# Substitutions in a minibinder against a Lachnospiraceae GNAT family acetyltransferase

Target, a GNAT family acetyltransferase from Lachnospiraceae: MVQRKDLLHLSFYEKSPYLGSDGPLRYRIEKSEEGEDDAKKKVMKVTIWPGPFSFDKTPEEKMSSVNFEFKEEALDEIAKWISEKSSEMKES

Starting binder: SKEVREIIEKARFLYNKFMEAPPDSAPREDYFENFRPYMNYVVDIFKDDPKKRKEALKVLDKLEKEIIKELNQ

Backbone model:
């Protein structure tokens, strides 16, 4: 299970991605952008994939990504979402 | 201080996750790769407070040395 305390403060993500795992589930949390031109906004991109390999060594077709708002409250949602996906992966 | 203590606790958490991961595993590599950016983050947040910066980095530098030693085994 991934808890909010397993993640860092929002200000860390302004400058660096974060890598983690929960059993067989691997995840990367990073700043990204979505939209175009005057609708472009900063987001938190969360990518998950099944182990055992690192992000760079895992085929893209095994990866799933979801965007969250770039704000502190989203980190609670991210921890919950990753935990749900981790549980689903362990059950399959 | 409270701020420095919280920074150290998170660094200890990252260190513990590294040590708990199996040797030569991707999770071990991941938590090692988190550690240096976290040290850079600490330098940045205390850029105007050299006393807090020095206090935090004293612990973080020691933890980094231990991680590197473990990787070289």
């Amino acid at each position: 299970m991934v808890q909010r305390k397993d993640l860092l403060h929002l200000s860390f993500y302004e400058k660096s991605p974060y890598l983690g795992s929960d059993g067989p589930l691997r995840y990367r949390i990073e700043k990204s952008e979505e939209g175009e031109d005057d609708a472009k906004k900063k987001v938190m991109k969360v990518t998950i994939w099944p182990g055992p390999f690192s992000f760079d060594k895992t085929p893209e077709e095994k990866m799933s990504s979801v965007n969250f708002e770039f704000k502190e409250e989203a980190l609670d949602e991210i921890a919950k979402w990753i935990s749900e996906k981790s549980s689903e992966m362990k059950e399959s | 201080s409270k701020e420095v203590r919280e920074i150290i606790e998170k660094a200890r958490f990252l260190y513990n996750k590294f040590m708990e991961a199996p040797p030569d595993s991707a999770p071990r590599e991941d938590y090692f790769e988190n550690f240096r950016p976290y040290m850079n983050y600490v330098v940045d947040i205390f850029k105007d407070d050299p006393k807090k910066r020095k206090e935090a980095l004293k612990v973080l530098d020691k933890l980094e040395k231990e991680i590197i030693k473990e990787l070289n085994q």

All structures and binding outcomes here were computed, and none was measured.

## K2L

Binder K2, in a loop, had no consistent contact with the target. The K2L variant was predicted to bind more strongly than the starting design and became the working design. Leucine rested against target H9, probably offering the histidine ring a better nonpolar partner than a mobile lysine.

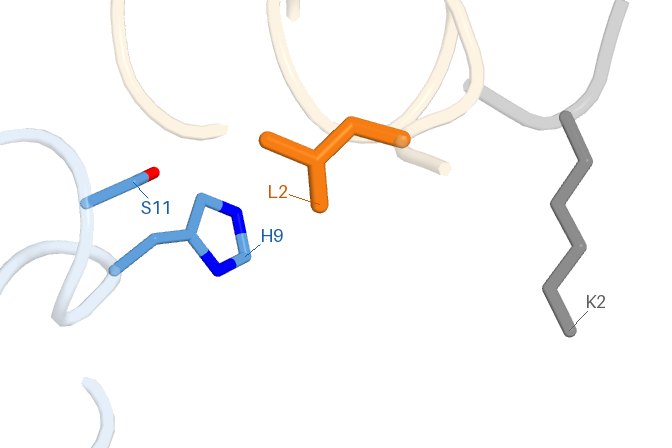
K2L near target H9 and S11, with the old binder superposed on the new pose, the old side chain gray, the new one orange and target residues blue. In every panel, a dashed line is a polar contact in that particular model; some don't hold up in repeat predictions, and the text doesn't count them.

## A26Y+D30W

In binder helix 2, A26 grazed target R26, P52, F53 and S54, while D30 lay against target L19 and formed a salt bridge with target R26. A26Y+D30W appeared severely detrimental to predicted binding and was dropped. No reliable pose emerged. Crowding by two large rings or loss of the charge pair could have been responsible.

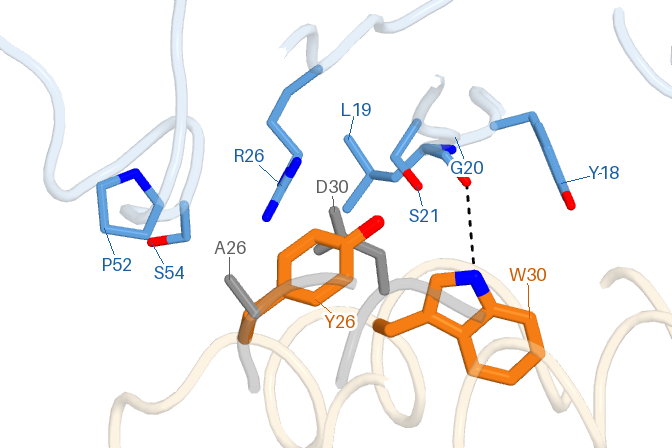
A26Y+D30W with target L19, R26, P52 and S54.

## D30Y

This substitution replaced only binder D30, the partner of target L19 and R26. The binder bearing D30Y was predicted to hold the target far less well than the working design and was discarded. Tyrosine touched target L19, G20, R26 and S54 and hydrogen-bonded to the F53 backbone. That broader contact apparently could not replace a negative charge beside the arginine.

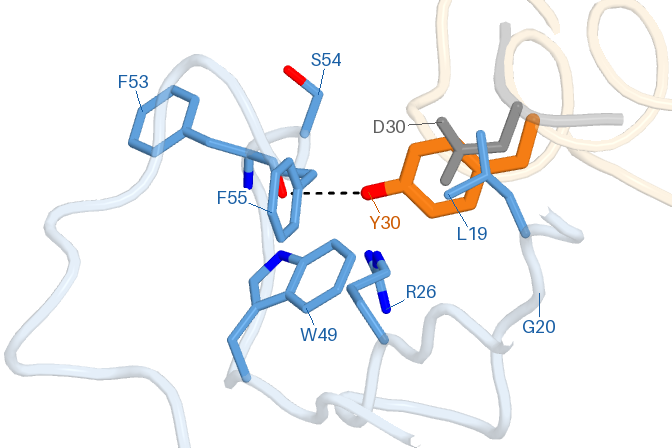
D30Y with target L19, G20, R26, F53 and S54.

## F13M

F13, in binder helix 1, leaned against target D6. For predicted binding, F13M was beneficial, and it was carried forward. Methionine kept the D6 contact, binder K17 gained contact and a salt bridge with D6, and binder K10 reached target H9, although binder D44 lost some contact with target K15. The flexible side chain may have let helix 1 settle more closely.

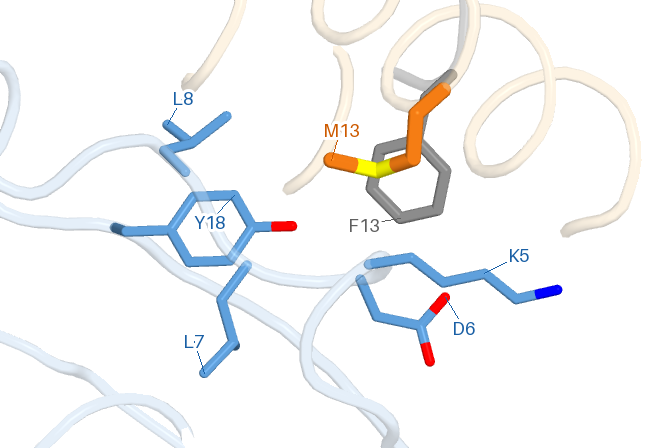
F13M with target K5, D6, L7 and L8.

## A26M+E33I

Binder A26 lightly brushed target R26 and P52, as binder E33 did target L19. The modelled binding of A26M+E33I was much weaker than that of the working design, and neither substitution was kept. Methionine only skimmed target S21, isoleucine stayed marginal at L19, and binder Y31 lost contact with target Y18. The added nonpolar surface seemingly found little to cover, but these small shifts did not explain so large a loss.

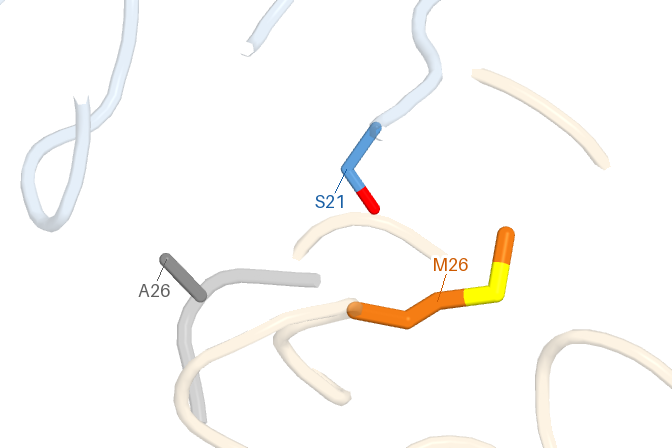
A26M near target S21, with the old binder superposed on the new pose.

## M13Q

Binder M13 sat against target D6. M13Q appeared strongly detrimental to predicted binding, so methionine stayed. Glutamine merely grazed target K5, while binder K10 lost contact with target H9 and binder K17 lost some with D6. Since glutamine is close to methionine in size, the position probably needed nonpolar character, even beside an aspartate.

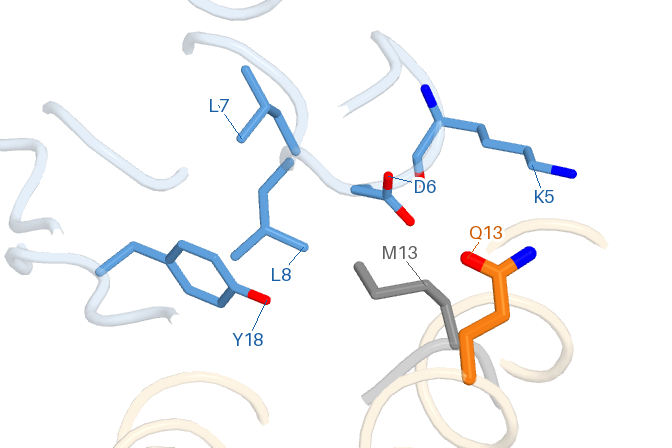
M13Q with target K5, D6, L7 and L8.

## L2K

This reversion restored lysine at binder position 2, where leucine touched target H9. The binder bearing L2K was expected to stick far worse than the working design, and leucine was retained. The model could not place it reliably. This supported the value of the leucine contact, though it left unexplained why the starting binder had found a pose with lysine there.

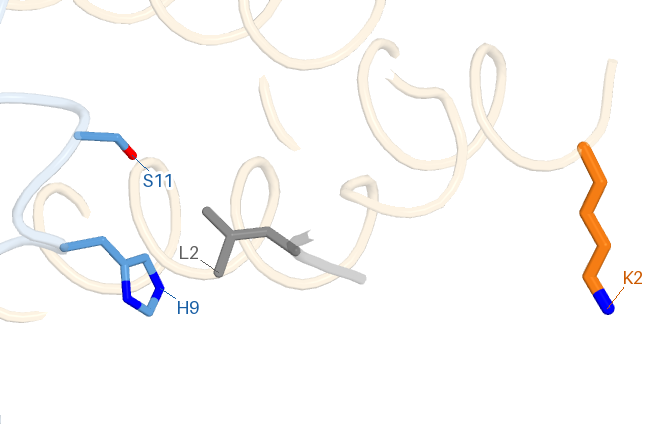
L2K near target H9 and S11, with the variant superposed on the earlier design's pose.

## P37A+Y38F

In binder helix 2, P37 touched target F12, and Y38 touched target L8 and F12. In terms of predicted binding, P37A+Y38F was beneficial, and both substitutions entered the working design. Those contacts persisted. Binder A26 and D44 gained contact with target S54 and K15, respectively, while binder Y31 lost target Y18. Removing proline may have regularized the helix, and removing the hydroxyl may have suited the nonpolar patch, but neither was tested alone.

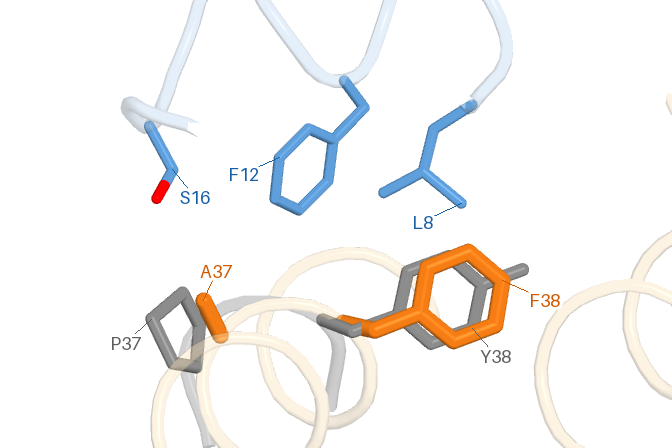
P37A+Y38F with target L8, F12 and S16.

## M13L+A37Y+Y41E

Binder M13 contacted target D6, binder A37 contacted target F12, and binder Y41 lay across target S11 and F12, hydrogen-bonding to S11. This variant's computed binding was far weaker than the working design's, and it was set aside. Leucine kept D6, and the new tyrosine reached target F12, S16 and P17. Glutamate kept F12 but lost S11 entirely. A charge beside F12 in place of an aromatic ring was a plausible cause, though the other substitutions could have contributed.

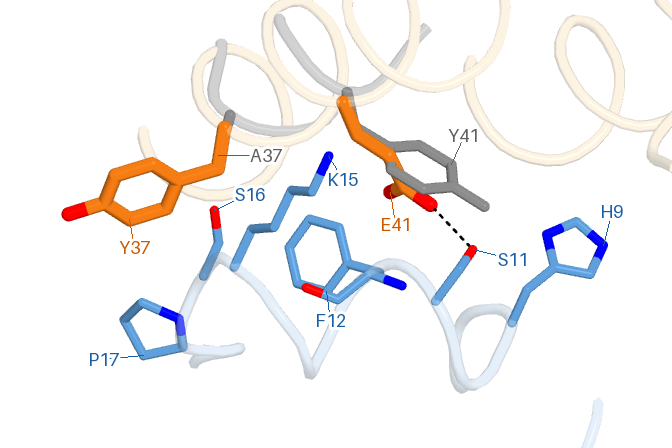
A37Y and Y41E with target S11, F12, S16 and P17.

## E20A

E20, in binder helix 1, made no lasting contact with the target. E20A appeared inconsequential for predicted binding and was not adopted. Alanine made no contact either, consistent with a position outside the interface.

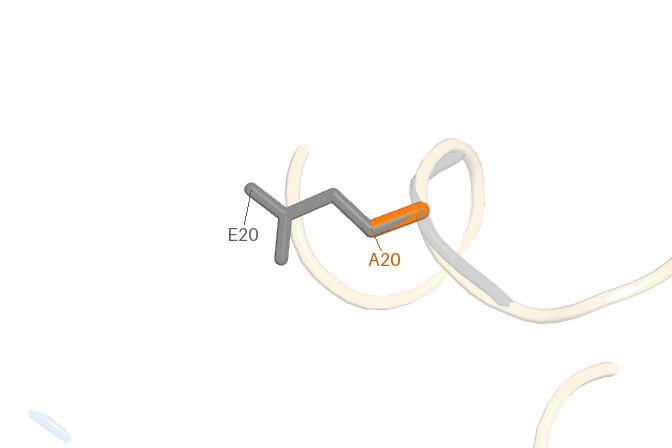
E20A, with no target residue close enough to be drawn.

## K10R+E33T

Binder K10 hydrogen-bonded to the backbones of target K5 and L7, touched L8 and H9, and sat near the similarly charged target R4. Binder E33 brushed target L19. The binder bearing K10R+E33T was predicted to stick about as well as the working design, which stayed unchanged. Arginine kept L7 and L8 but lost K5 and H9, and threonine had no regular partner. Any repulsion from R4 presumably remained.

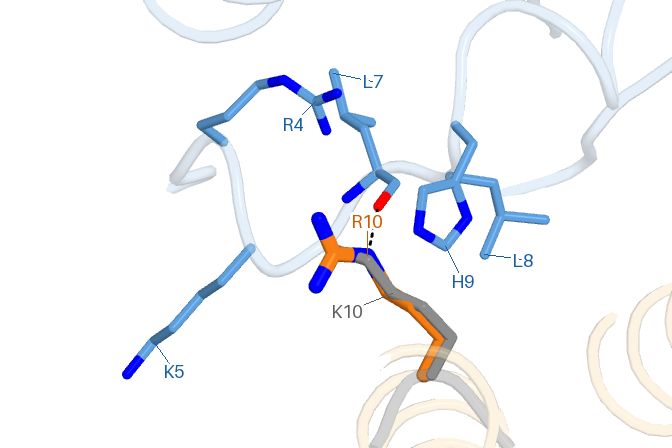
K10R with target R4, K5, L7, L8 and H9.

## K17R+A26R+E33R

Binder K17 lay against target D6 and formed a salt bridge with it, binder A26 touched target S54, and binder E33 grazed target L19. For modelled binding, K17R+A26R+E33R was detrimental, and it was not kept. Binder R17 retained only the salt bridge, binder R26 reached target P52 and F53, and binder R33 rested on L19. Binder P27 lost target S21, while binder Y31 lost target G20 and traded its hydrogen bond from the S21 backbone to the side chain. Bulk and positive charge near target R26 may have nudged helix 2 aside.

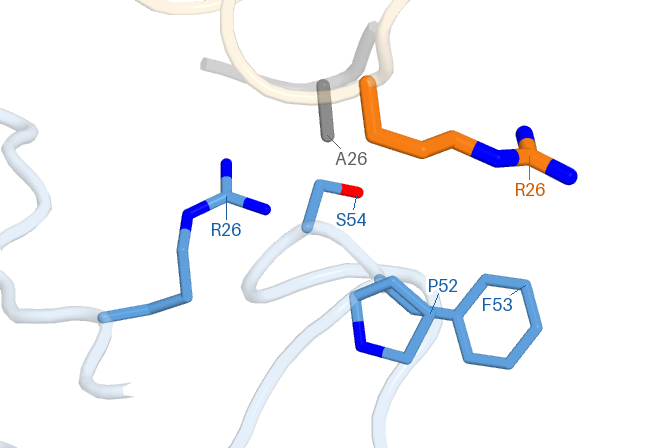
A26R with target R26, P52, F53 and S54.

## P27E

Binder P27 rested against target S21 and R26. The predicted binding of P27E was on par with that of the working design, so proline remained. Glutamate touched and hydrogen-bonded to S21 but lost R26, forming no salt bridge. The gain and loss may have cancelled.

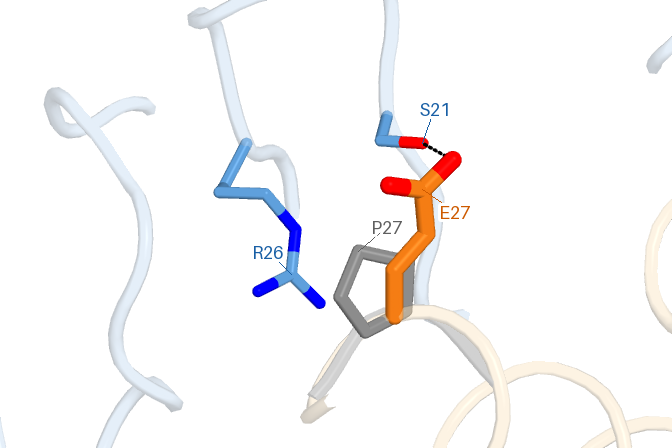
P27E with target S21 and R26.

## K10E+A26S+Y31I

Binder K10 sat near target R4, bonded to the K5 and L7 backbones, and touched L8 and H9. Binder A26 touched target S54, and binder Y31 touched target G20 and bonded to the S21 backbone. K10E+A26S+Y31I appeared beneficial to predicted binding and became the working design. Glutamate kept L8 and H9 and hydrogen-bonded to both the backbone and side chain of H9. Serine hydrogen-bonded to target R26. Isoleucine made no persistent contact, and binder L14 and D44 lost contact with target L8 and some with K15, respectively. Relief of repulsion from R4 and the new hydrogen bonds probably outweighed the losses, but no substitution could be credited alone.

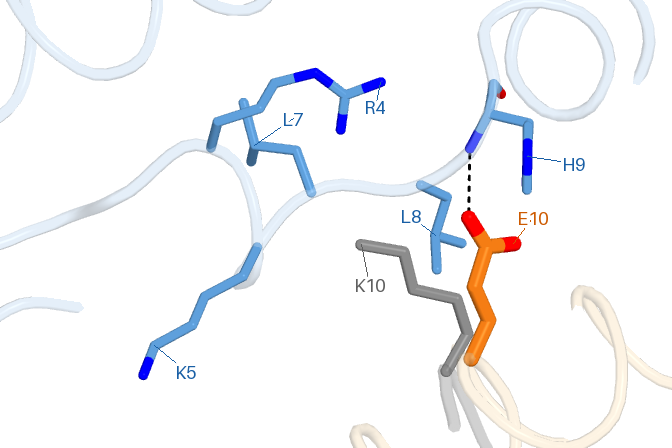
K10E with target R4, K5, L7, L8 and H9.

## N34F

Binder N34 lay against target Y18 and L19 and hydrogen-bonded to the L19 backbone. The binder bearing N34F was predicted to hold the target much worse than the working design and was dropped. No dependable pose was found. Phenylalanine cannot make that side-chain hydrogen bond and was probably too bulky beside the target strand.

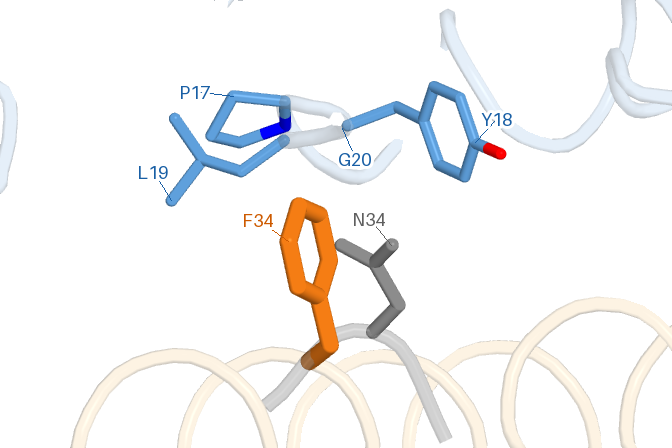
N34F with target P17, Y18, L19 and G20.

## E33K

Binder E33 now rested against target L19. As far as predicted binding went, E33K was neutral, and it was not carried forward. Lysine kept the contact, suggesting that L19 met the side chain's carbon stem and that charge mattered little.

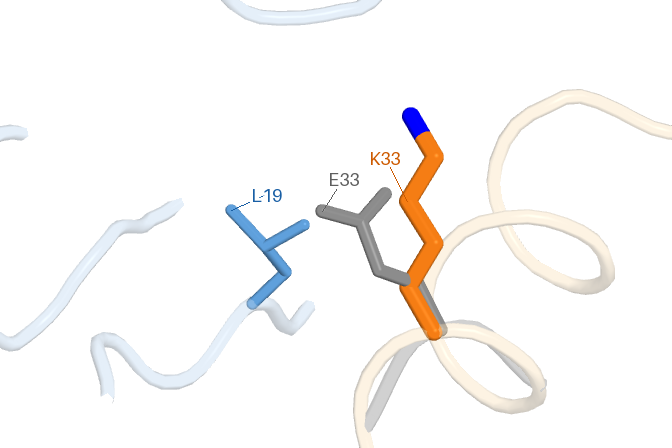
E33K with target L19.

## What the predictions favored

The best design combined K2L, K10E, F13M, A26S, Y31I, P37A and Y38F. It had a confidently modelled interface and was predicted to bind far better than the start.

Final binder: SLEVREIIEEARMLYNKFMEAPPDSSPREDIFENFRAFMNYVVDIFKDDPKKRKEALKVLDKLEKEIIKELNQ

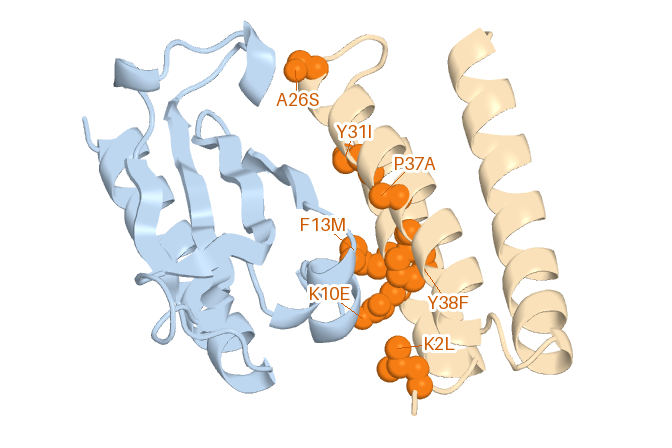
The final complex, with the target pale blue, the binder pale orange and side chains differing from the start as orange spheres.

Along the target's D6 to H9 stretch, the predictions favored leucine at binder position 2 against H9 and methionine at 13 against D6, where binder K17 supplied a salt bridge. Glutamate at 10 bonded to H9, though its support came from a combined variant. Around target F12, the favored design carried small A37 and aromatic F38 and Y41, with binder D44 pairing with target K15.

At target Y18, L19 and R26, the predictions favored keeping binder D30 for its salt bridge and N34 for its backbone hydrogen bond, with binder L14 against Y18 and a small residue at binder position 26. Binder positions 20, 27 and 33 tolerated some change.

The substitutions to avoid were lysine at 2, glutamine at 13 and aromatic rings at 30 or 34. Large residues at 26 and glutamate at 41 were also suspect, although they were tested only in combination.